# Tuning an antibody Fv against an archaeal N-acetyltransferase

The target is an N-acetyltransferase from a Candidatus Verstraetearchaeota archaeon: MSARNQESTYKPIIRESQGLIFIRLAPGKYAFLRYSVNEGKMFINEAYTPEEYRGRGLATKLMEAAVSYAKERNLKIIPVCSFARHYLNKHPELSNLFEQA

The starting antibody has these heavy and light variable domains: VH: DVQLQESGPSLVKPSQTLSLTCSVTGDSIRFYFWSWIRKFPGNRLEYMGYVYYDGESEYNPSLKSRISITRDTSKNQYYLDLNSVTTEDTATYYCANDDPEYWGQGTLVTVSA VL: DIVLTQSPATLSVTPGNSVSLSCRASQSVLFFLHWYQQKSHESPRLLIKATDVLNSGIPSRFSGSGSGTDFTLSINSVETEDFGMYFCQQEFSSNYTFGGGTKLEIK

Computed backbone of the complex, before any changes:
Amino acid sequence: MSARNQESTYKPIIRESQGLIFIRLAPGKYAFLRYSVNEGKMFINEAYTPEEYRGRGLATKLMEAAVSYAKERNLKIIPVCSFARHYLNKHPELSNLFEQA
Amino acid sequence: DVQLQESGPSLVKPSQTLSLTCSVTGDSIRFYFWSWIRKFPGNRLEYMGYVYYDGESEYNPSLKSRISITRDTSKNQYYLDLNSVTTEDTATYYCANDDPEYWGQGTLVTVSA
Amino acid sequence: DIVLTQSPATLSVTPGNSVSLSCRASQSVLFFLHWYQQKSHESPRLLIKATDVLNSGIPSRFSGSGSGTDFTLSINSVETEDFGMYFCQQEFSSNYTFGGGTKLEIK
Repeated sequence: MSARNQESTYKPIIRESQGLIFIRLAPGKYAFLRYSVNEGKMFINEAYTPEEYRGRGLATKLMEAAVSYAKERNLKIIPVCSFARHYLNKHPELSNLFEQA
Repeated sequence: DVQLQESGPSLVKPSQTLSLTCSVTGDSIRFYFWSWIRKFPGNRLEYMGYVYYDGESEYNPSLKSRISITRDTSKNQYYLDLNSVTTEDTATYYCANDDPEYWGQGTLVTVSA
Repeated sequence: DIVLTQSPATLSVTPGNSVSLSCRASQSVLFFLHWYQQKSHESPRLLIKATDVLNSGIPSRFSGSGSGTDFTLSINSVETEDFGMYFCQQEFSSNYTFGGGTKLEIK
């Protein structure tokens, strides 16, 4: 894949009205996190990357966007899905931002 | 930034192959997604397919048996071949890229005996 | 295929008034819906991407809203240059589909 297209255009977009953080990979192909916000907590409910795009750090980029979003809005993150829990385990420096599901 | 221009015949006979060229300037076709879209009389738009930045193509299932979209990166061009045309294939053909955000001018192709 | 149904088919409006154009999808497309304008003898022009993101160079009197299956393009204070065809297009699936269009014409 072209370096120009992949490196510069893989920026997550947050759709608050839909509880979605996503990256457009190709026509009709998206990597995303689904989240909900309740009582000062951001629940990371689902992470999805199309099989052909796995192994490129896309889910990590999505979680980085979620962390930034939570910090800006003073939210605690509840890692409901398995990827979000895995991310917390790899990032103990973020433990004060996370709570157990 | 990116400009697209369709070229090819304006008249094709039934059962022949319709072949069009899209010439792209302003960026390399090795980037983005490059598609063909057509507009029928009566204002109905139909996505036909696209060629990916690695040269692989994806097609509208309704056309898959008779369509081919290819490219030549050295000429910065990509192509449409539509086999076995009928009068139902009379349309204005557009090349386009991205969402698509950038469209060519369109070229009217009439299929008539 | 995901069918997009636009209504009304024709909308007559006096310049200066505001209008809303409807696009309904046969299944949820989340927010992956785009809006285009096409004037006579011109190529389609992308107005709104992803439901409500105004494309570069498009006047702020255009706006989009909706989600799932129901989407709206709004034009606040229609100008004479706005008359023409409007199409919605879904990009939820790689097999893009377009709506049948709404013709916006002077009353």

The site is a strand surface carrying Arg15, Leu20, Phe22, Arg24 and Tyr30, bordered by loops holding Arg4, Gln18 and Pro27. Heavy chain aromatics gather around Ala26 and Pro27, light chain phenylalanines cover Phe22 and its neighbors, and acidic side chains meet the arginines.

Numbering is sequential along each chain. Antibody residues are marked heavy or light, and all others belong to the target. Each trial is compared with the reference, the best design so far. All structures and outcomes are computed, so real binding may differ.

## Heavy F33G + light S94A

What happens when both side chains shrink? The design ranks far lower, with no reliable pose. In the reference, heavy Phe33 rests against Ala26 and Pro27, while light Ser94 only grazes Pro27 and Gly28. Losing the ring is the likelier cause, though the pairing leaves that unproven.

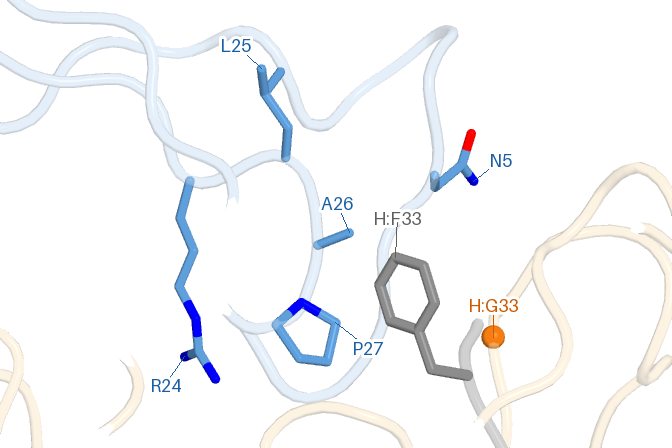
Heavy F33G near Ala26 and Pro27, with the old side chain gray, the new one orange and target residues blue. These views use one predicted model apiece and draw its polar contacts as dashes; the discussion ignores those that don't recur across predictions.

## Heavy F31Y

Does a hydroxyl on this CDR-H1 ring matter? Predicted binding is essentially unchanged. Tyrosine lies against Arg4 as phenylalanine does, and the hydroxyl finds no new partner.

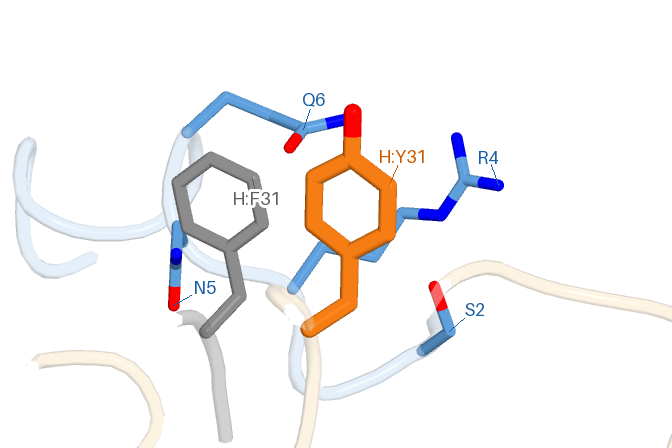
Heavy F31Y beside Arg4, Asn5 and Gln6.

## Heavy D98T

Can threonine stand in for this CDR-H3 acid? The design ranks about level with the reference. The salt bridge to Arg24 dwindles to a faint touch. Heavy Asp99 and light Glu91 also pair with that arginine in the reference, which may make this bridge dispensable.

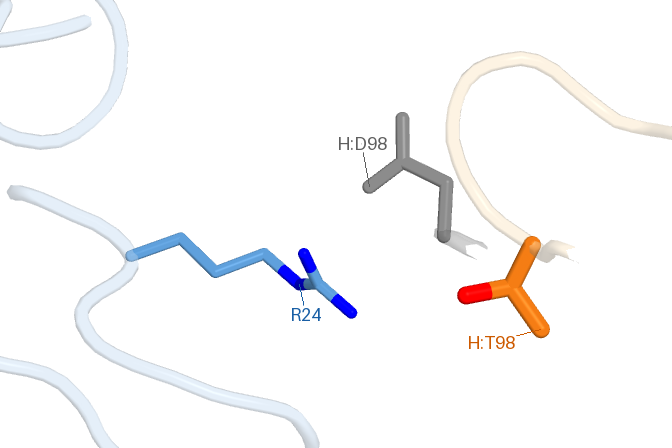
Heavy D98T next to Arg24.

## Heavy F31D + light E91A

What comes of adding an acid in CDR-H1 and removing one from CDR-L3? Predicted binding is greatly improved, and this becomes the reference.

Heavy Asp31 gives up the ring's contact with Arg4, and heavy Asp27 loses its salt bridge there. Light Ala91 keeps the backbone hydrogen bond to Tyr30 but drops glutamate's other links to Arg24, Pro27 and Tyr30. Meanwhile, light Tyr96 gains a hydrogen bond to Arg24, and light Phe32 reaches Leu20. Removing a crowded charge may let the light chain settle better, but neither swap is tested alone.

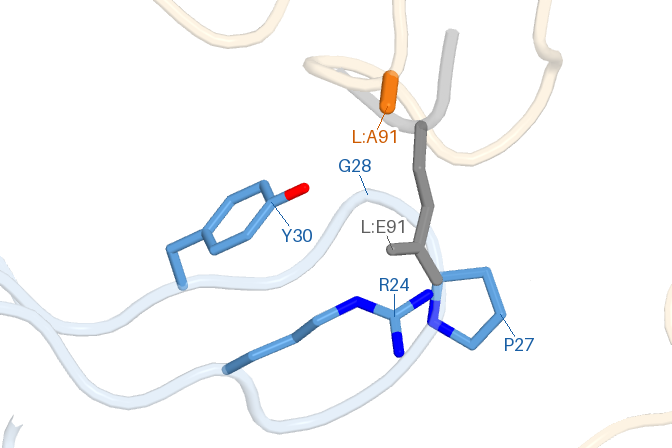
Light E91A among Arg24, Pro27, Gly28 and Tyr30.

## Light F31G + light D52P

How do glycine and proline fare near Arg15? The pair ranks lower. Light Phe31 covers Arg15, Gln18, Leu20 and Phe22, whereas glycine only brushes Gln18. Proline cannot reproduce light Asp52's salt bridge to Arg15 or its hydrogen bonds to Ser17 and Gln18.

Light Ala50 also loses its backbone bond to Arg15, and a new one from light Thr51 to Gln18 apparently cannot compensate. Either swap could be responsible.

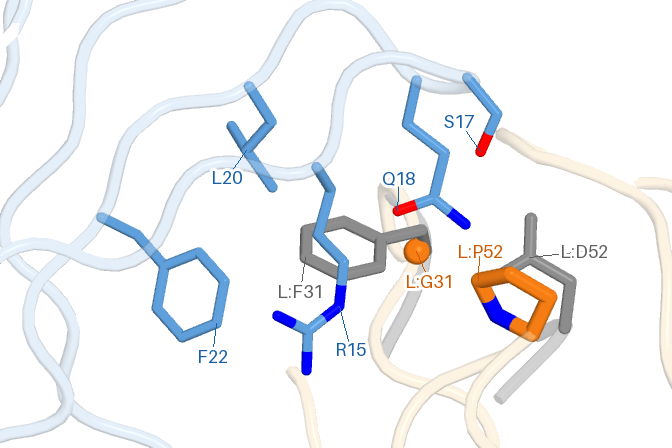
Light F31G and light D52P by Arg15, Ser17, Gln18, Leu20 and Phe22.

## Light F31N

Can a small polar residue replace this ring? The ranking holds roughly steady. Asparagine keeps only the contact with Gln18, while heavy Asp98 gains packing against Arg24. The ring seems replaceable, which casts more suspicion on the proline in the previous trial.

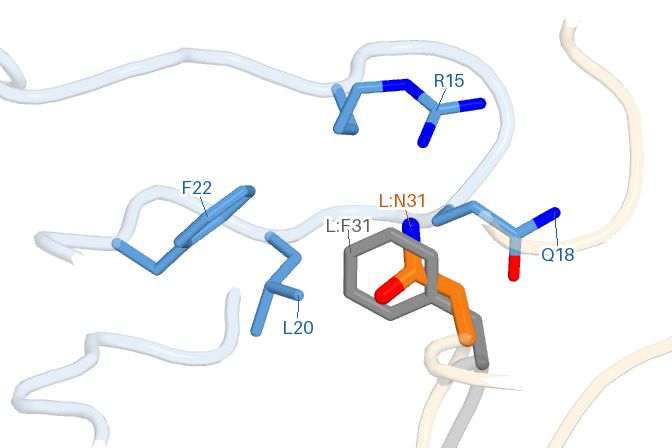
Light F31N facing Arg15, Gln18, Leu20 and Phe22.

## Heavy R30S

Does removing a positive charge from CDR-H1 make a difference? Predicted binding stays much the same. Neither arginine nor serine keeps a lasting contact with the target, so there is little to gain or lose.

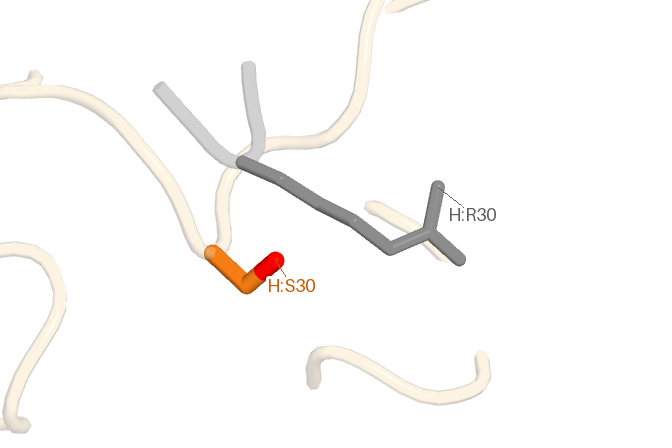
Heavy R30S, with no target residue near enough to draw.

## Light D52V + light F92S

What if an acid turns hydrophobic and an aromatic turns polar? Predicted binding is sharply reduced, and no dependable pose emerges. Valine cannot supply light Asp52's bonds to Arg15, Ser17 and Gln18. Serine removes a CDR-L3 ring that only skims Gly28 and Tyr30. The lost polar bonds look costlier, but both swaps may contribute.

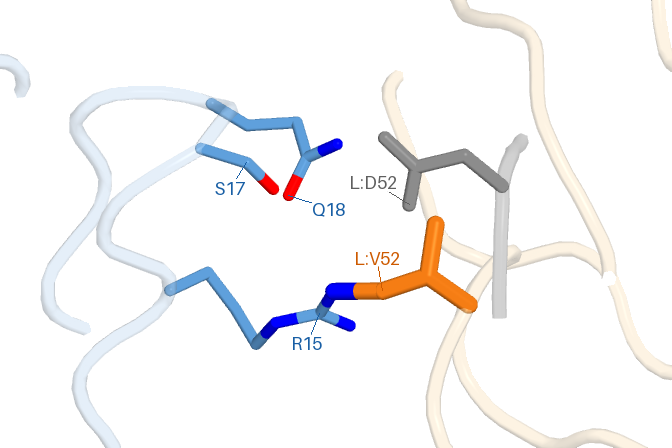
Light D52V near Arg15, Ser17 and Gln18.

## Light F92L

Will leucine do in place of this ring? The design ranks lower. Both side chains make only glancing contact with Gly28 and Tyr30, but light Leu30 now loses its packing on the target's Phe32. The ring may help position the neighboring CDR-L1 loop.

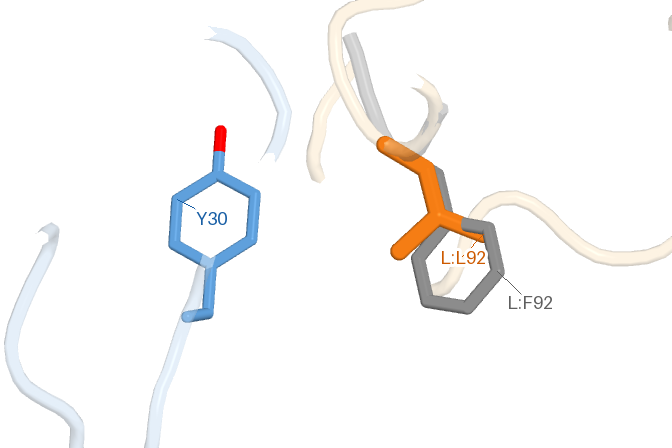
Light F92L alongside Tyr30.

## Heavy F33Y + light S93T

What do an extra hydroxyl and an extra methyl bring? The design ranks higher and takes over as the reference. Heavy Tyr33 preserves the packing on Ala26 and Pro27, and light Thr93, like serine, hardly meets Gly28. Light Phe92 now settles against Tyr30. A snugger fit is plausible, though the credit cannot be divided between the swaps.

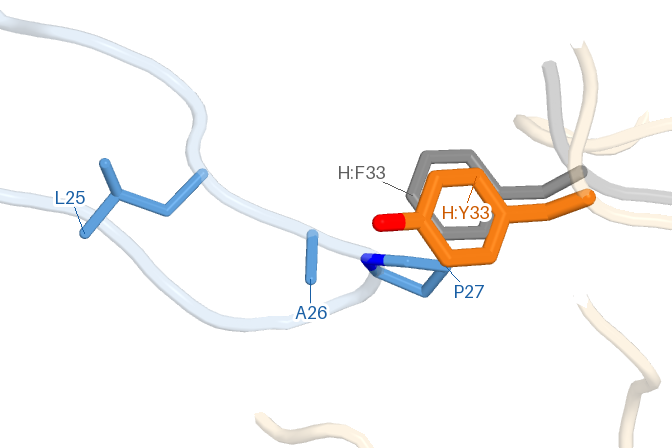
Heavy F33Y beside Leu25, Ala26 and Pro27.

## Heavy Y50W + heavy D99E

Do a bigger ring and a longer acid change anything? Predicted binding is about unchanged. Tryptophan sits against Pro27 just as tyrosine does. Heavy Asp99 has no stable contact in this reference, and glutamate only just reaches Arg24, so the added size seems to buy little.

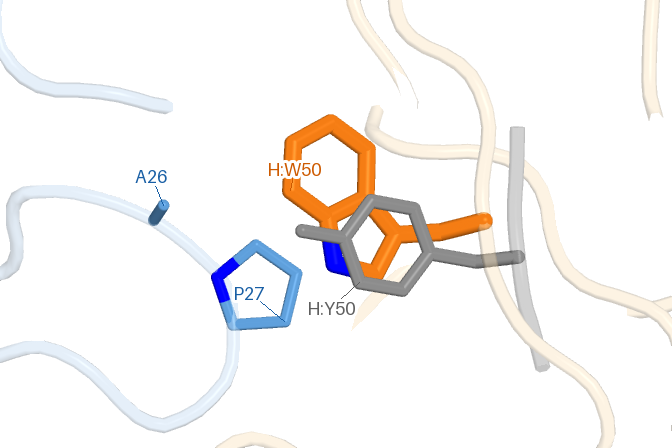
Heavy Y50W by Ala26 and Pro27.

## Heavy Y33V

Is a small hydrophobic side chain enough here? This variant ranks far lower. Valine still meets Pro27 but misses Ala26. Heavy Asp98 gains contact with Pro27, while light Leu30 and light Phe92 lose their packing on the target's Phe32 and Tyr30, respectively. Together with the glycine trial, this suggests that a ring here steadies the wider interface.

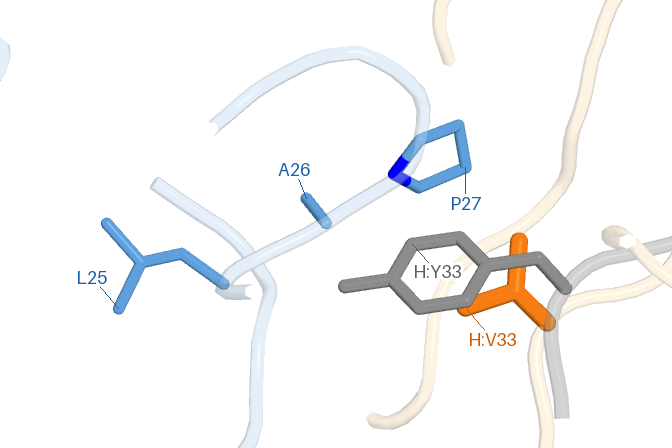
Heavy Y33V near Leu25, Ala26 and Pro27.

## Heavy D54T + light T93N

How much do these peripheral positions matter? The ranking barely moves. Heavy position 54 has no consistent target contact with either residue, and light Asn93 grazes Gly28 as threonine does. Light Phe92's packing on Tyr30 and light Tyr96's bond to Arg24 both disappear, and the contacts do not explain why that costs so little.

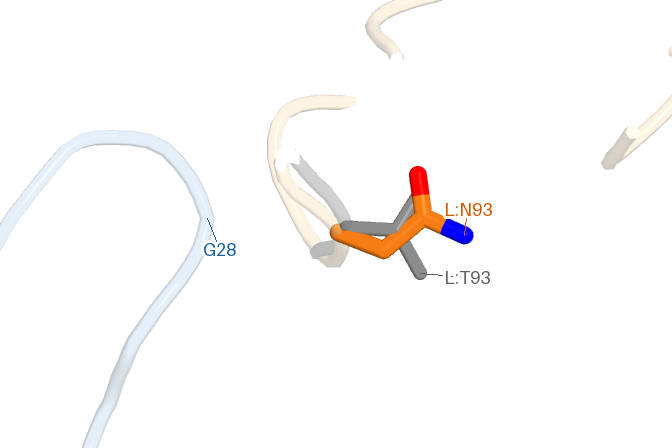
Light T93N next to Gly28.

## Light A50E

What does another acid beside Arg15 do? Predicted binding remains about the same. Glutamate keeps the backbone hydrogen bond and adds a salt bridge. Light Asp52 already pairs with Arg15 in the reference, so the new bridge may only repay the cost of drawing a charge out of water.

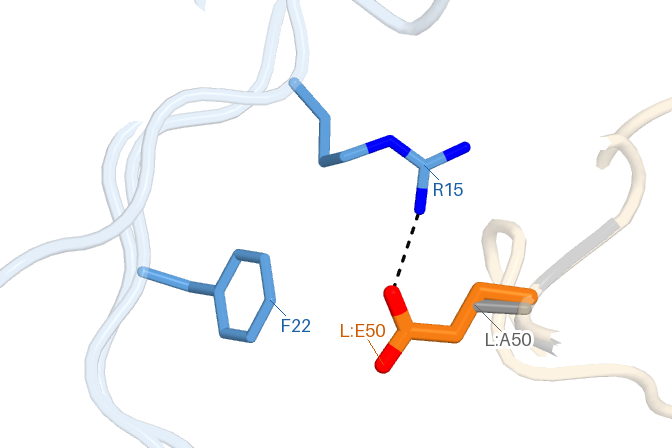
Light A50E with Arg15 and Phe22.

## Light F31M

How does a flexible hydrophobic side chain compare with the ring? Predicted binding is improved, making this the new reference. In the outgoing reference, light Phe31 contacts only Gln18 and Leu20. Methionine reaches Arg15 and Phe22 as well, probably because it can bend along an uneven surface that a rigid ring or short asparagine fits less well.

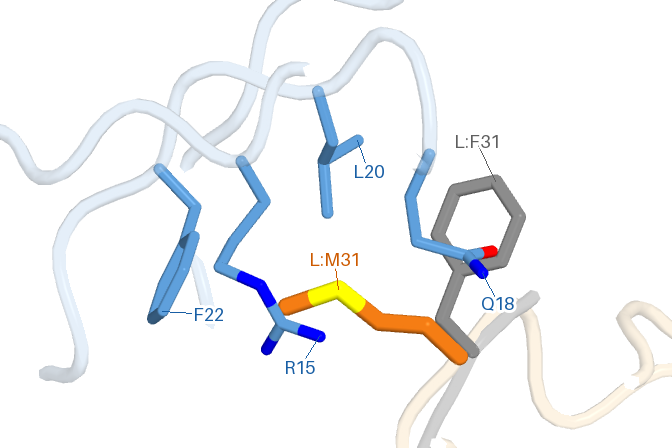
Light F31M among Arg15, Gln18, Leu20 and Phe22.

## Light D52N

Can a neutral amide replace this acid? The design ranks far lower. Aspartate forms a salt bridge with Arg15 and a hydrogen bond with Ser17, whereas asparagine manages only a hydrogen bond to Arg15. Their shapes are nearly identical, so charge is the likely difference. That also fits the proline and valine trials.

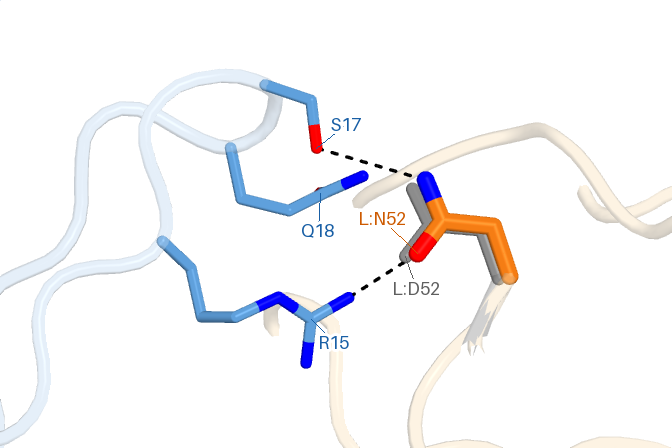
Light D52N facing Arg15, Ser17 and Gln18.

## What this target wants from a binder

The best design carries heavy F31D + heavy F33Y + light F31M + light E91A + light S93T: VH: DVQLQESGPSLVKPSQTLSLTCSVTGDSIRDYYWSWIRKFPGNRLEYMGYVYYDGESEYNPSLKSRISITRDTSKNQYYLDLNSVTTEDTATYYCANDDPEYWGQGTLVTVSA VL: DIVLTQSPATLSVTPGNSVSLSCRASQSVLMFLHWYQQKSHESPRLLIKATDVLNSGIPSRFSGSGSGTDFTLSINSVETEDFGMYFCQQAFTSNYTFGGGTKLEIK

It ranks far higher than the start, and its interface is predicted with confidence. In this model, heavy Tyr33 also forms a hydrogen bond to the backbone of Leu25.

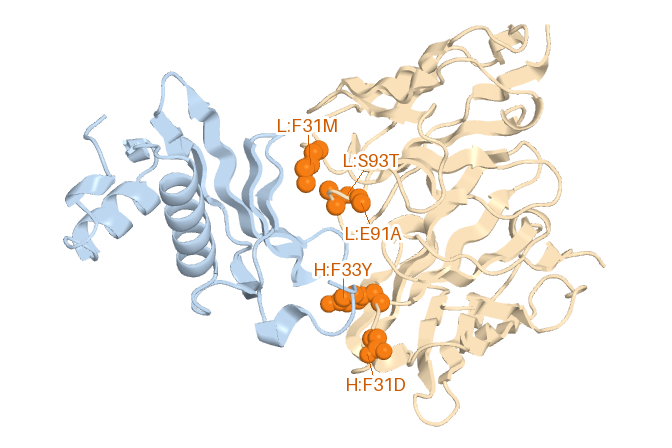
The whole final complex, with the target pale blue, the antibody pale orange and side chains that differ from the start as orange spheres.

The predictions favor an acid at light 52 to meet Arg15 and Ser17, and an aromatic ring at heavy 33 over Ala26 and Pro27. They prefer flexible methionine at light 31, spanning Arg15, Gln18, Leu20 and Phe22, and phenylalanine over leucine at light 92, by Tyr30. Alanine at light 91 appears to suit the site, although that evidence comes from a paired swap.

Around these positions, light Leu30 and light Phe32 pack on the strands, heavy Tyr50 and light Tyr96 flank Pro27, and heavy Asp98 and heavy Asp99 pair with Arg24.

The predictions argue against neutralizing light 52, shrinking heavy 33 or removing the ring at light 92. Extra salt bridges to arginines that already have partners, and swaps at positions that do not reach the target, bring little expected gain.